The target is a BLUF domain-containing protein from Alteromonadaceae.

Target sequence: MIHLIYVSDFSRELNQQDFDDILAVSTKNNYEQDITGFLVVNGQNFFQVLEGSKKHVFTLLEAIRRDPRHQNLRVIISEIIEKRDYPNWSMGFVCNWDNDLSDDLKSVLTQYGKTQEFKLSHGKGLRGLLQGLG

Starting minibinder sequence: MSRRGRRRREAERRIRRAFRKVLREYGGGISRRVYDAFFRLLLDFAEGGISARELKRTYRRAARELPRYSLREYIRIFLRLAAAFLAE

Computed backbone of the complex, before any changes:
């Protein structure tokens, strides 16, 4: 089983319908493929956590890469795991971070959104930080 | 000095700058004990990953034993430190 985080850039300005469509597709895939995680929008970036079988997660990731609403998809971390970080989180719904913490988490994610190439420490740091908040 | 040693000293300098930047916004400051715990966590963050268990334990202990700030406020301080460190 793997844990994967990616970041991508909007390819254009997106509207609410675009976000609703993305969430609908992500929710369907989670239910059908036993994928857990969440999707976050921050500035002009998508961040997504995907946990599940290697086959299902990489199949989904390749479908995501083909979506024309974003570009420059880069994997922050991909790790083999025995236990999910987010076993109870349905894919496709934006994580409802507490309002007081959301601006500070957004500041961290903004720095990751500016990064084009990730070292292992970047990926492990983000995974640990996100899990430590939850 | 080893390559790892040079990288650690660089990370430590970046962490100290992050503290100076963030703590300007906190007139009440933070205790030496919390400073040292957060410094350790940021160093772990910089070097290959942070233990979620250690992070949670640190926040909860700080809020319980040094209640100048709530649990939420301690989490916020650490997030600001991480963002400032990454911005370097």
């Amino acid at each position: 089983m793997i844990h994967l985080i990616y970041v991508s850039d909007f390819s254009r300005e997106l509207n609410q319908q675009d976000f609703d469509d993305i969430l609908a597709v992500s929710t369907k895939n989670n239910y059908e493929q036993d994928i857990t995680g969440f999707l976050v929008v921050n500035g002009q970036n998508f961040f997504q956590v995907l946990e599940g079988s290697k086959k299902h997660v990489f199949t989904l990731l390749e479908a995501i890469r083909r979506d024309p609403r974003h570009q420059n998809l880069r994997v922050i971390i991909s790790e083999i795991i025995e236990k999910r970080d987010y076993p109870n989180w349905s894919m496709g719904f934006v994580c409802n971070w507490d309002n007081d913490l959301s601006d500070d988490l957004k500041s961290v994610l903004t720095q990751y959104g500016k990064t084009q190439e990730f070292k292992l420490s970047h990926g492990k740091g983000l995974r640990g930080l996100l899990q430590g908040l939850g | 000095m080893s390559r790892r040693g040079r990288r650690r000293r660089e990370a430590e300098r970046r962490i100290r700058r992050a503290f100076r930047k963030v703590l300007r916004e906190y007139g009440g400051g933070i205790s030496r004990r919390v400073y040292d715990a957060f410094f350790r966590l940021l160093l772990d963050f910089a070097e290959g990953g942070i233990s979620a268990r250690e992070l949670k334990r640190t926040y909860r202990r700080a809020a319980r034993e040094l209640p100048r700030y709530s649990l939420r406020e301690y989490i916020r301080i650490f997030l600001r430190l991480a963002a400032a460190f990454l911005a370097e």

All the structures and binding outcomes here are computed, and none has been measured.

## Mutant 1: Ile50→Ser

Binder Ile50 sits in a loop and rests against target Gly128. With serine there, binding is expected to decrease relative to the starting design, which stays the incumbent (the best design so far). The mutant cannot be placed reliably on the target. Glycine leaves a bare patch on a helix, and a greasy side chain probably covers it better than a small polar one.

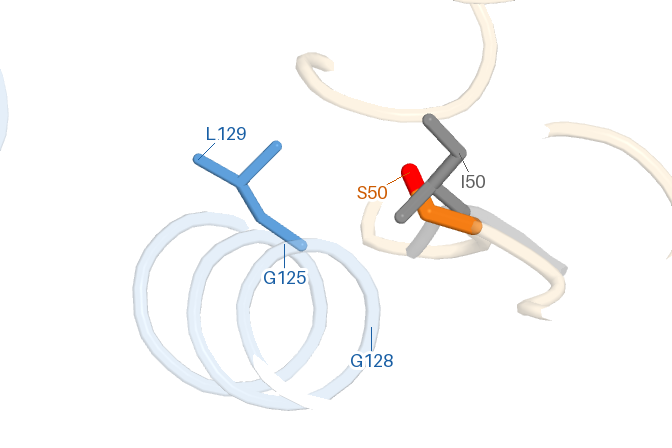
Ile50→Ser near target Gly125, Gly128 and Leu129, with the old side chain gray, the new one orange and target residues blue. Dashes in these pictures mark polar contacts in a single prediction; the text goes by what most predictions agree on, which may be fewer bonds.

## Mutant 2: Arg76→Lys/Arg80→Tyr

Both arginines, on binder helix 4, form salt bridges with target Asp104, and Arg76 also hydrogen-bonds to the backbone of target Asp100. Predicted binding under this pair of changes is badly impaired, and no dependable complex emerges. Tyrosine removes a charge and lysine has fewer ways to donate hydrogen bonds, so either could loosen the hold on this acidic patch.

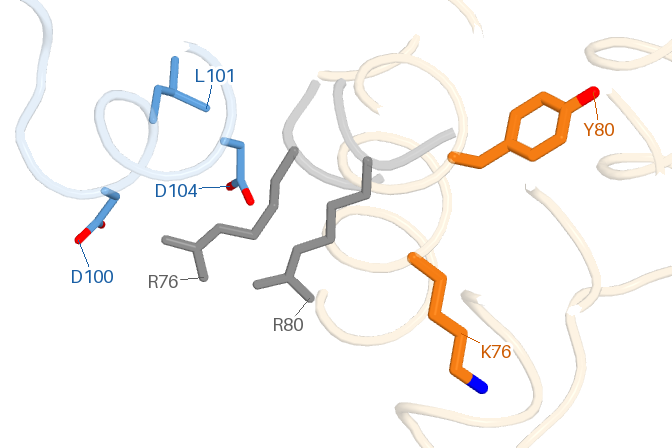
Arg76→Lys/Arg80→Tyr, laid onto the earlier design's pose, with target Asp100, Leu101 and Asp104.

## Mutant 3: Ala82→Val

Ala82, on binder helix 4, only grazes target Val108. Upon the change to valine, the complex is predicted to form far more readily, and this mutant becomes the incumbent.

Val82 sits firmly against Val108, so its extra methyl groups probably fill a hydrophobic gap. Elsewhere, binder Leu86 picks up target His122, while binder Phe45 and Arg72 lose touch with target Leu129 and Asp98, respectively.

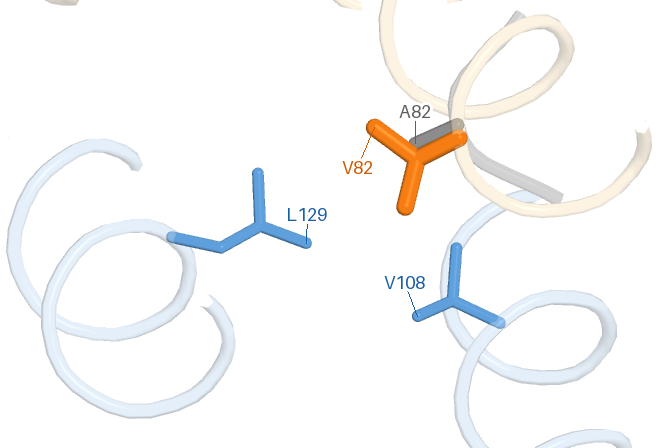
Ala82→Val with target Val108 and Leu129.

## Mutant 4: Lys21→Arg

Lys21, on binder helix 1, makes no lasting contact with the target. With arginine in its place, binding is expected to stay about level with the incumbent, and the change is not kept. Arg21 doesn't engage the target either, and the charge is the same.

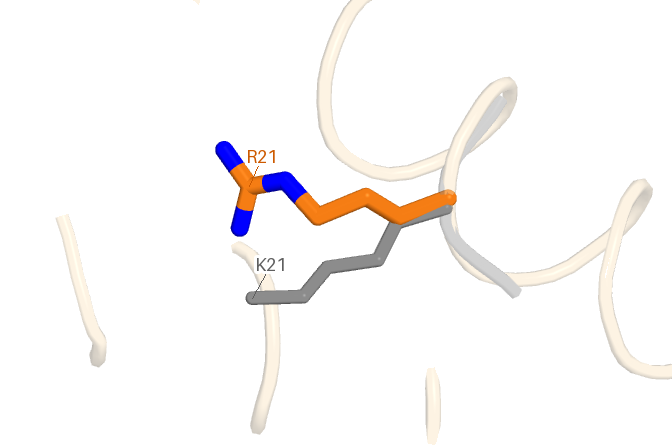
Lys21→Arg, with no target residue near enough to draw.

## Mutant 5: Gly48→Ser

Binder loop residue Gly48 brushes target Ser121 and Lys124. Modelled binding with serine here is greatly improved, so Ser48 joins Val82 in the incumbent. Serine touches the same residues just as lightly, so the contacts don't explain the gain. It might restrict the loop's flexibility, but that is a guess.

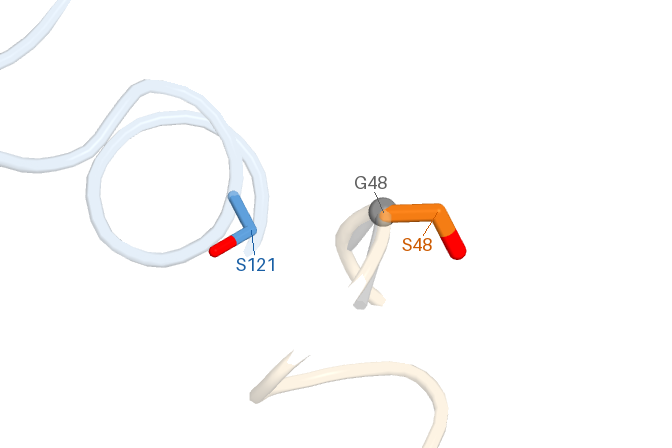
Gly48→Ser beside target Ser121.

## Mutant 6: Gly5→Glu

Gly5, on binder helix 1, has no consistent partner on the target. After the change to glutamate, the complex is predicted to form about as readily, and the incumbent stands. Glu5 is also outside the interface, and although glutamate generally suits a helix better than glycine, no binding benefit shows.

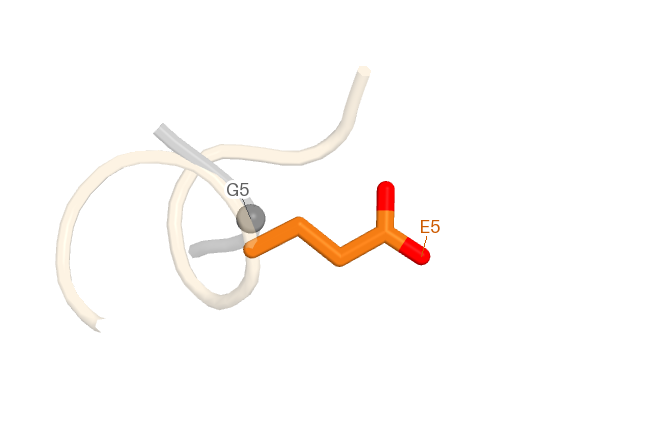
Gly5→Glu, with no target residue close enough to show.

## Mutant 7: Gly49→Asn/Arg72→Ile

In the incumbent, loop residue Gly49 skims target Ser121, Lys124 and Gly125, while Arg72 on helix 4 just reaches target Leu101. With both replaced, binding is expected to fall sharply, and neither change is kept.

The model finds no convincing bound arrangement. The loop may need glycine's small size or backbone freedom, or isoleucine may sit poorly near the target's acidic residues, but this mutant can't separate those possibilities.

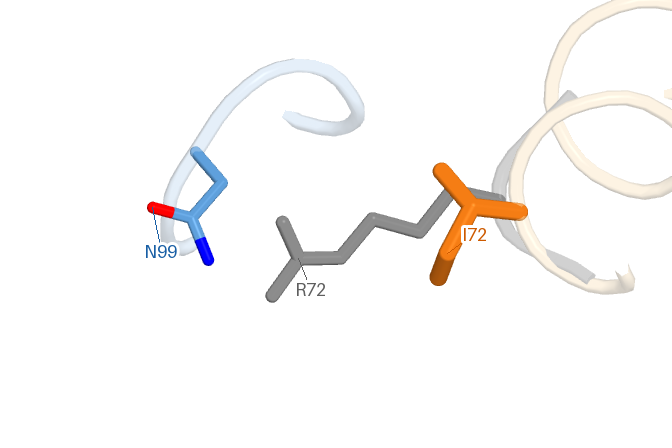
Arg72→Ile, superimposed on the earlier design's pose, with target Asn99.

## Mutant 8: Ser31→Asp

Ser31 lies in a binder loop that doesn't hold on to the target. Predicted binding with aspartate is essentially preserved, and the incumbent keeps serine. Asp31 finds no partner either, so its charge is probably too remote to matter.

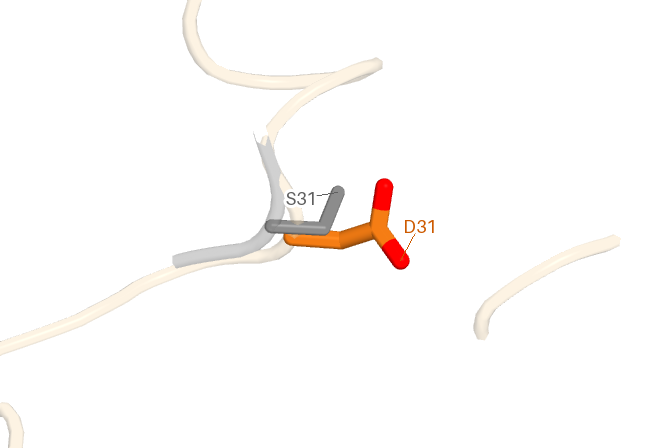
Ser31→Asp, with no target residue within drawing range.

## Mutant 9: Ser48→Gly/Leu55→Gln

Binder Ser48, in light contact with target Ser121 and Lys124, reverts to glycine. Leu55, on binder helix 3, lies against target Leu129 and Gly132. Upon both changes, the complex is predicted to form more readily, making this the incumbent, with Gln55 and Val82 carried forward.

Gln55 keeps leucine's contacts and adds a hydrogen bond to the backbone of target Gly128, plausibly accessible because glycine has no side chain to shield it. Gly48 remains peripheral, now also brushing target Gly125. Binder Phe45 gains target Tyr112 and binder Ile50 gains Gly125. Meanwhile Phe45 and Leu86 lose target His122, and binder Ala46 loses a backbone hydrogen bond to target Ser121.

The reversion leaves Gln55 as the only difference from mutant 3, which is predicted to bind less well, so the glutamine can be credited with a benefit.

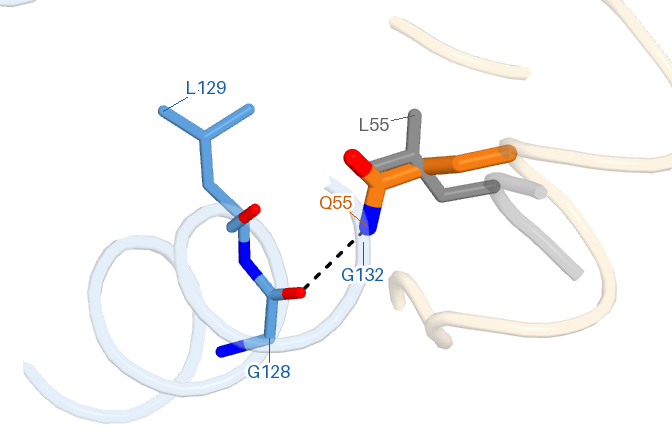
Leu55→Gln with target Gly128, Leu129 and Gly132.

## Mutant 10: Phe45→His/Ala52→Leu

Phe45, on binder helix 2, nestles against target Tyr112, Gly125 and Leu129, and Ala52 on helix 3 meets target Gln131. Once both are changed, binding is expected to drop far below that of the incumbent, which stays. There is no trustworthy complex to inspect. Histidine may be too polar for this hydrophobic patch, leucine may crowd Gln131, or both.

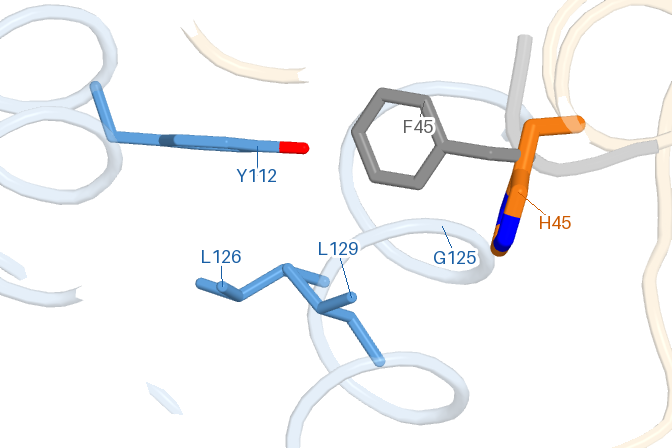
Phe45→His, overlaid on the earlier design's pose, with target Tyr112, Gly125, Leu126 and Leu129.

## Mutant 11: Gln55→Thr

Binder Gln55 hydrogen-bonds to the backbone of target Gly128 and lies against Leu129 and Gly132. Computed binding with threonine is severely impaired, so glutamine stays. Thr55 maintains none of those contacts. Leucine and glutamine both span the gap, which suggests that this position needs length first, with a polar group helping only if it reaches the target.

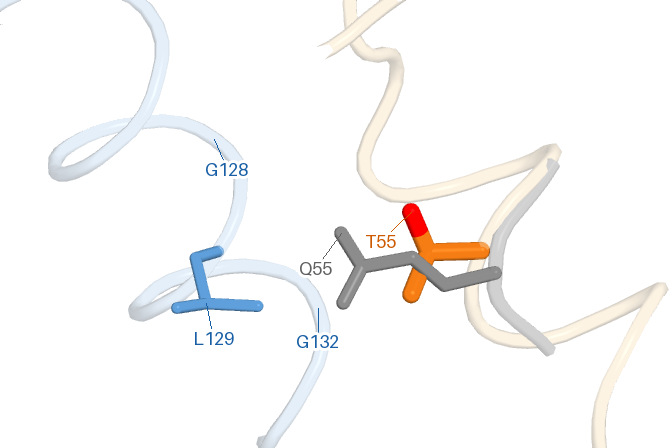
Gln55→Thr with target Gly128, Leu129 and Gly132.

## Mutant 12: Phe45→Leu/Leu86→His

Binder Phe45 and Leu86 (helix 4) both lean on target Tyr112. Phe45 also covers target Gly125 and Leu129, and Leu86 meets target Gln111. After the double change, the complex is predicted to form far less readily, and the incumbent holds.

The binder's placement becomes uncertain. Losing the aromatic ring at 45 or adding polarity at 86 could disrupt the packing around Tyr112, though neither is tested alone.

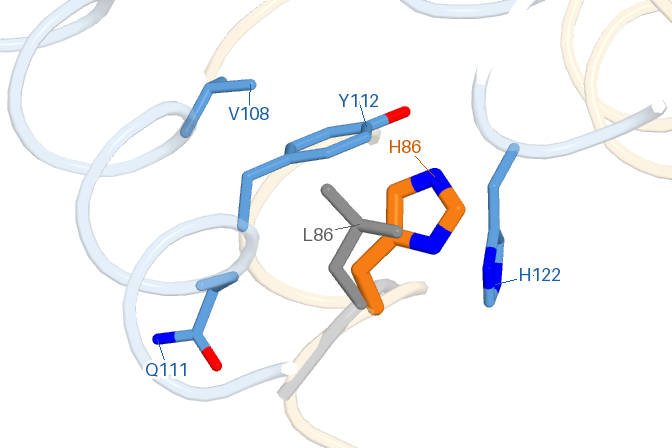
Leu86→His, laid onto the earlier design's pose, with target Val108, Gln111, Tyr112 and His122.

## Mutant 13: Ala52→Phe/Arg76→Glu

Binder Ala52 touches target Gln131, and binder Arg76 makes a salt bridge with target Asp104. With these changes, binding is expected to decrease steeply, and both are dropped.

Phe52 contacts Gln131 and target Gly132, while binder Lys56 loses Gly132. Glu76 puts a negative charge beside Asp104. Trading attraction for repulsion is a likely cause, although the bulky phenylalanine may contribute.

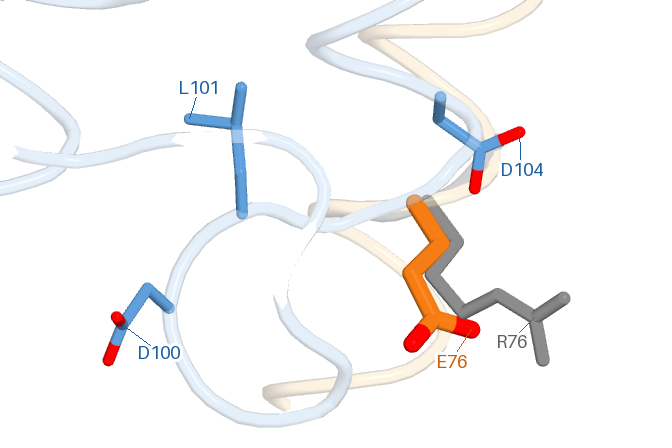
Arg76→Glu with target Asp100, Leu101 and Asp104.

## Mutant 14: Arg72→Gln

In the current incumbent, Arg72 forms salt bridges with target Asp98 and Asp100. Predicted binding with glutamine is roughly preserved, and the change is not adopted. Gln72 keeps no stable hold on the target, so those bridges seem to add little, perhaps because they are exposed to water. They also come and go among the earlier incumbents.

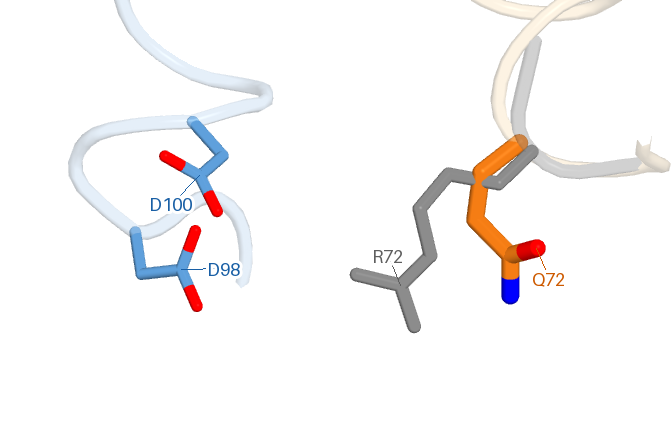
Arg72→Gln with target Asp98 and Asp100.

## Mutant 15: Leu86→Phe

Binder Leu86 rests against target Gln111 and Tyr112. Upon the change to phenylalanine, the complex is predicted to form less readily, so leucine stays. Phe86 keeps both partners and adds target His122, so the contacts alone don't account for the loss. The rigid ring may fit this surface less comfortably.

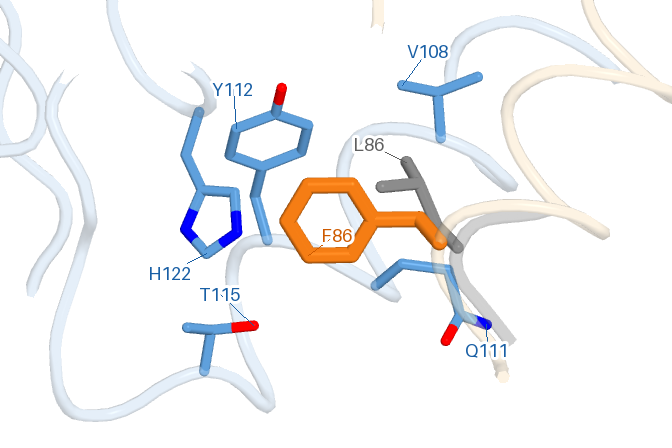
Leu86→Phe with target Val108, Gln111, Tyr112, Thr115 and His122.

## Mutant 16: Leu86→Lys

The same binder leucine, beside target Gln111 and Tyr112, now becomes lysine. Binding is expected to be far weaker than the incumbent's, and the change is discarded. The model settles on no reliable complex. A charge is probably costly in this partly covered spot, and together with the phenylalanine result, that suggests both shape and hydrophobicity matter.

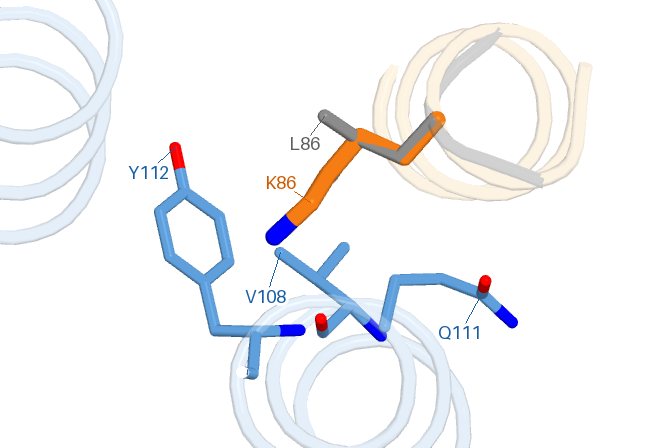
Leu86→Lys, superimposed on the earlier design's pose, with target Val108, Gln111 and Tyr112.

## The final design and what the target wants

The best design overall is mutant 9, which differs from the start by Leu55→Gln/Ala82→Val and is predicted to bind far better, with a confidently modelled interface.

Final sequence: MSRRGRRRREAERRIRRAFRKVLREYGGGISRRVYDAFFRLLLDFAEGGISAREQKRTYRRAARELPRYSLREYIRIFLRLVAAFLAE

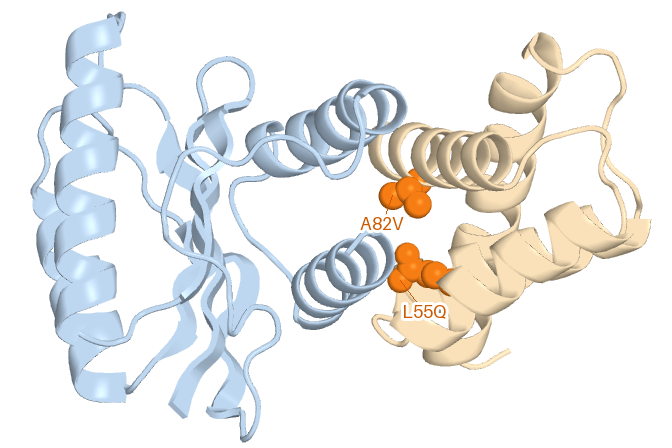
The whole final complex, with the target pale blue, the binder pale orange and the side chains that differ from the start as orange spheres.

The predictions favor a hydrophobic binder face over target Leu101, Val108, Tyr112, Leu129 and Leu133. Binder Phe45, Ile75, Phe78, Leu79, Val82, Ala83 and Leu86 supply it, although 75, 78, 79 and 83 are never varied. Valine is preferred to alanine at 82, and leucine to phenylalanine or especially lysine at 86.

Along the target helix bearing Gly125, Gly128 and Gly132, they favor isoleucine over serine at binder position 50. At 55 they favor a side chain long enough to reach the target backbone, with hydrogen-bonding glutamine the best of those tried. Ser48 helps alongside Leu55 but is untested with Gln55.

Opposite target Asp104, the predictions support keeping binder Arg76 and Arg80 and avoiding negative charge. That evidence comes from paired changes, as does the case for retaining Phe45, Gly49 and a small residue at 52. Binder Arg72 can give way to glutamine at little predicted cost, and the changes tried outside the interface, at 5, 21 and 31, make little difference.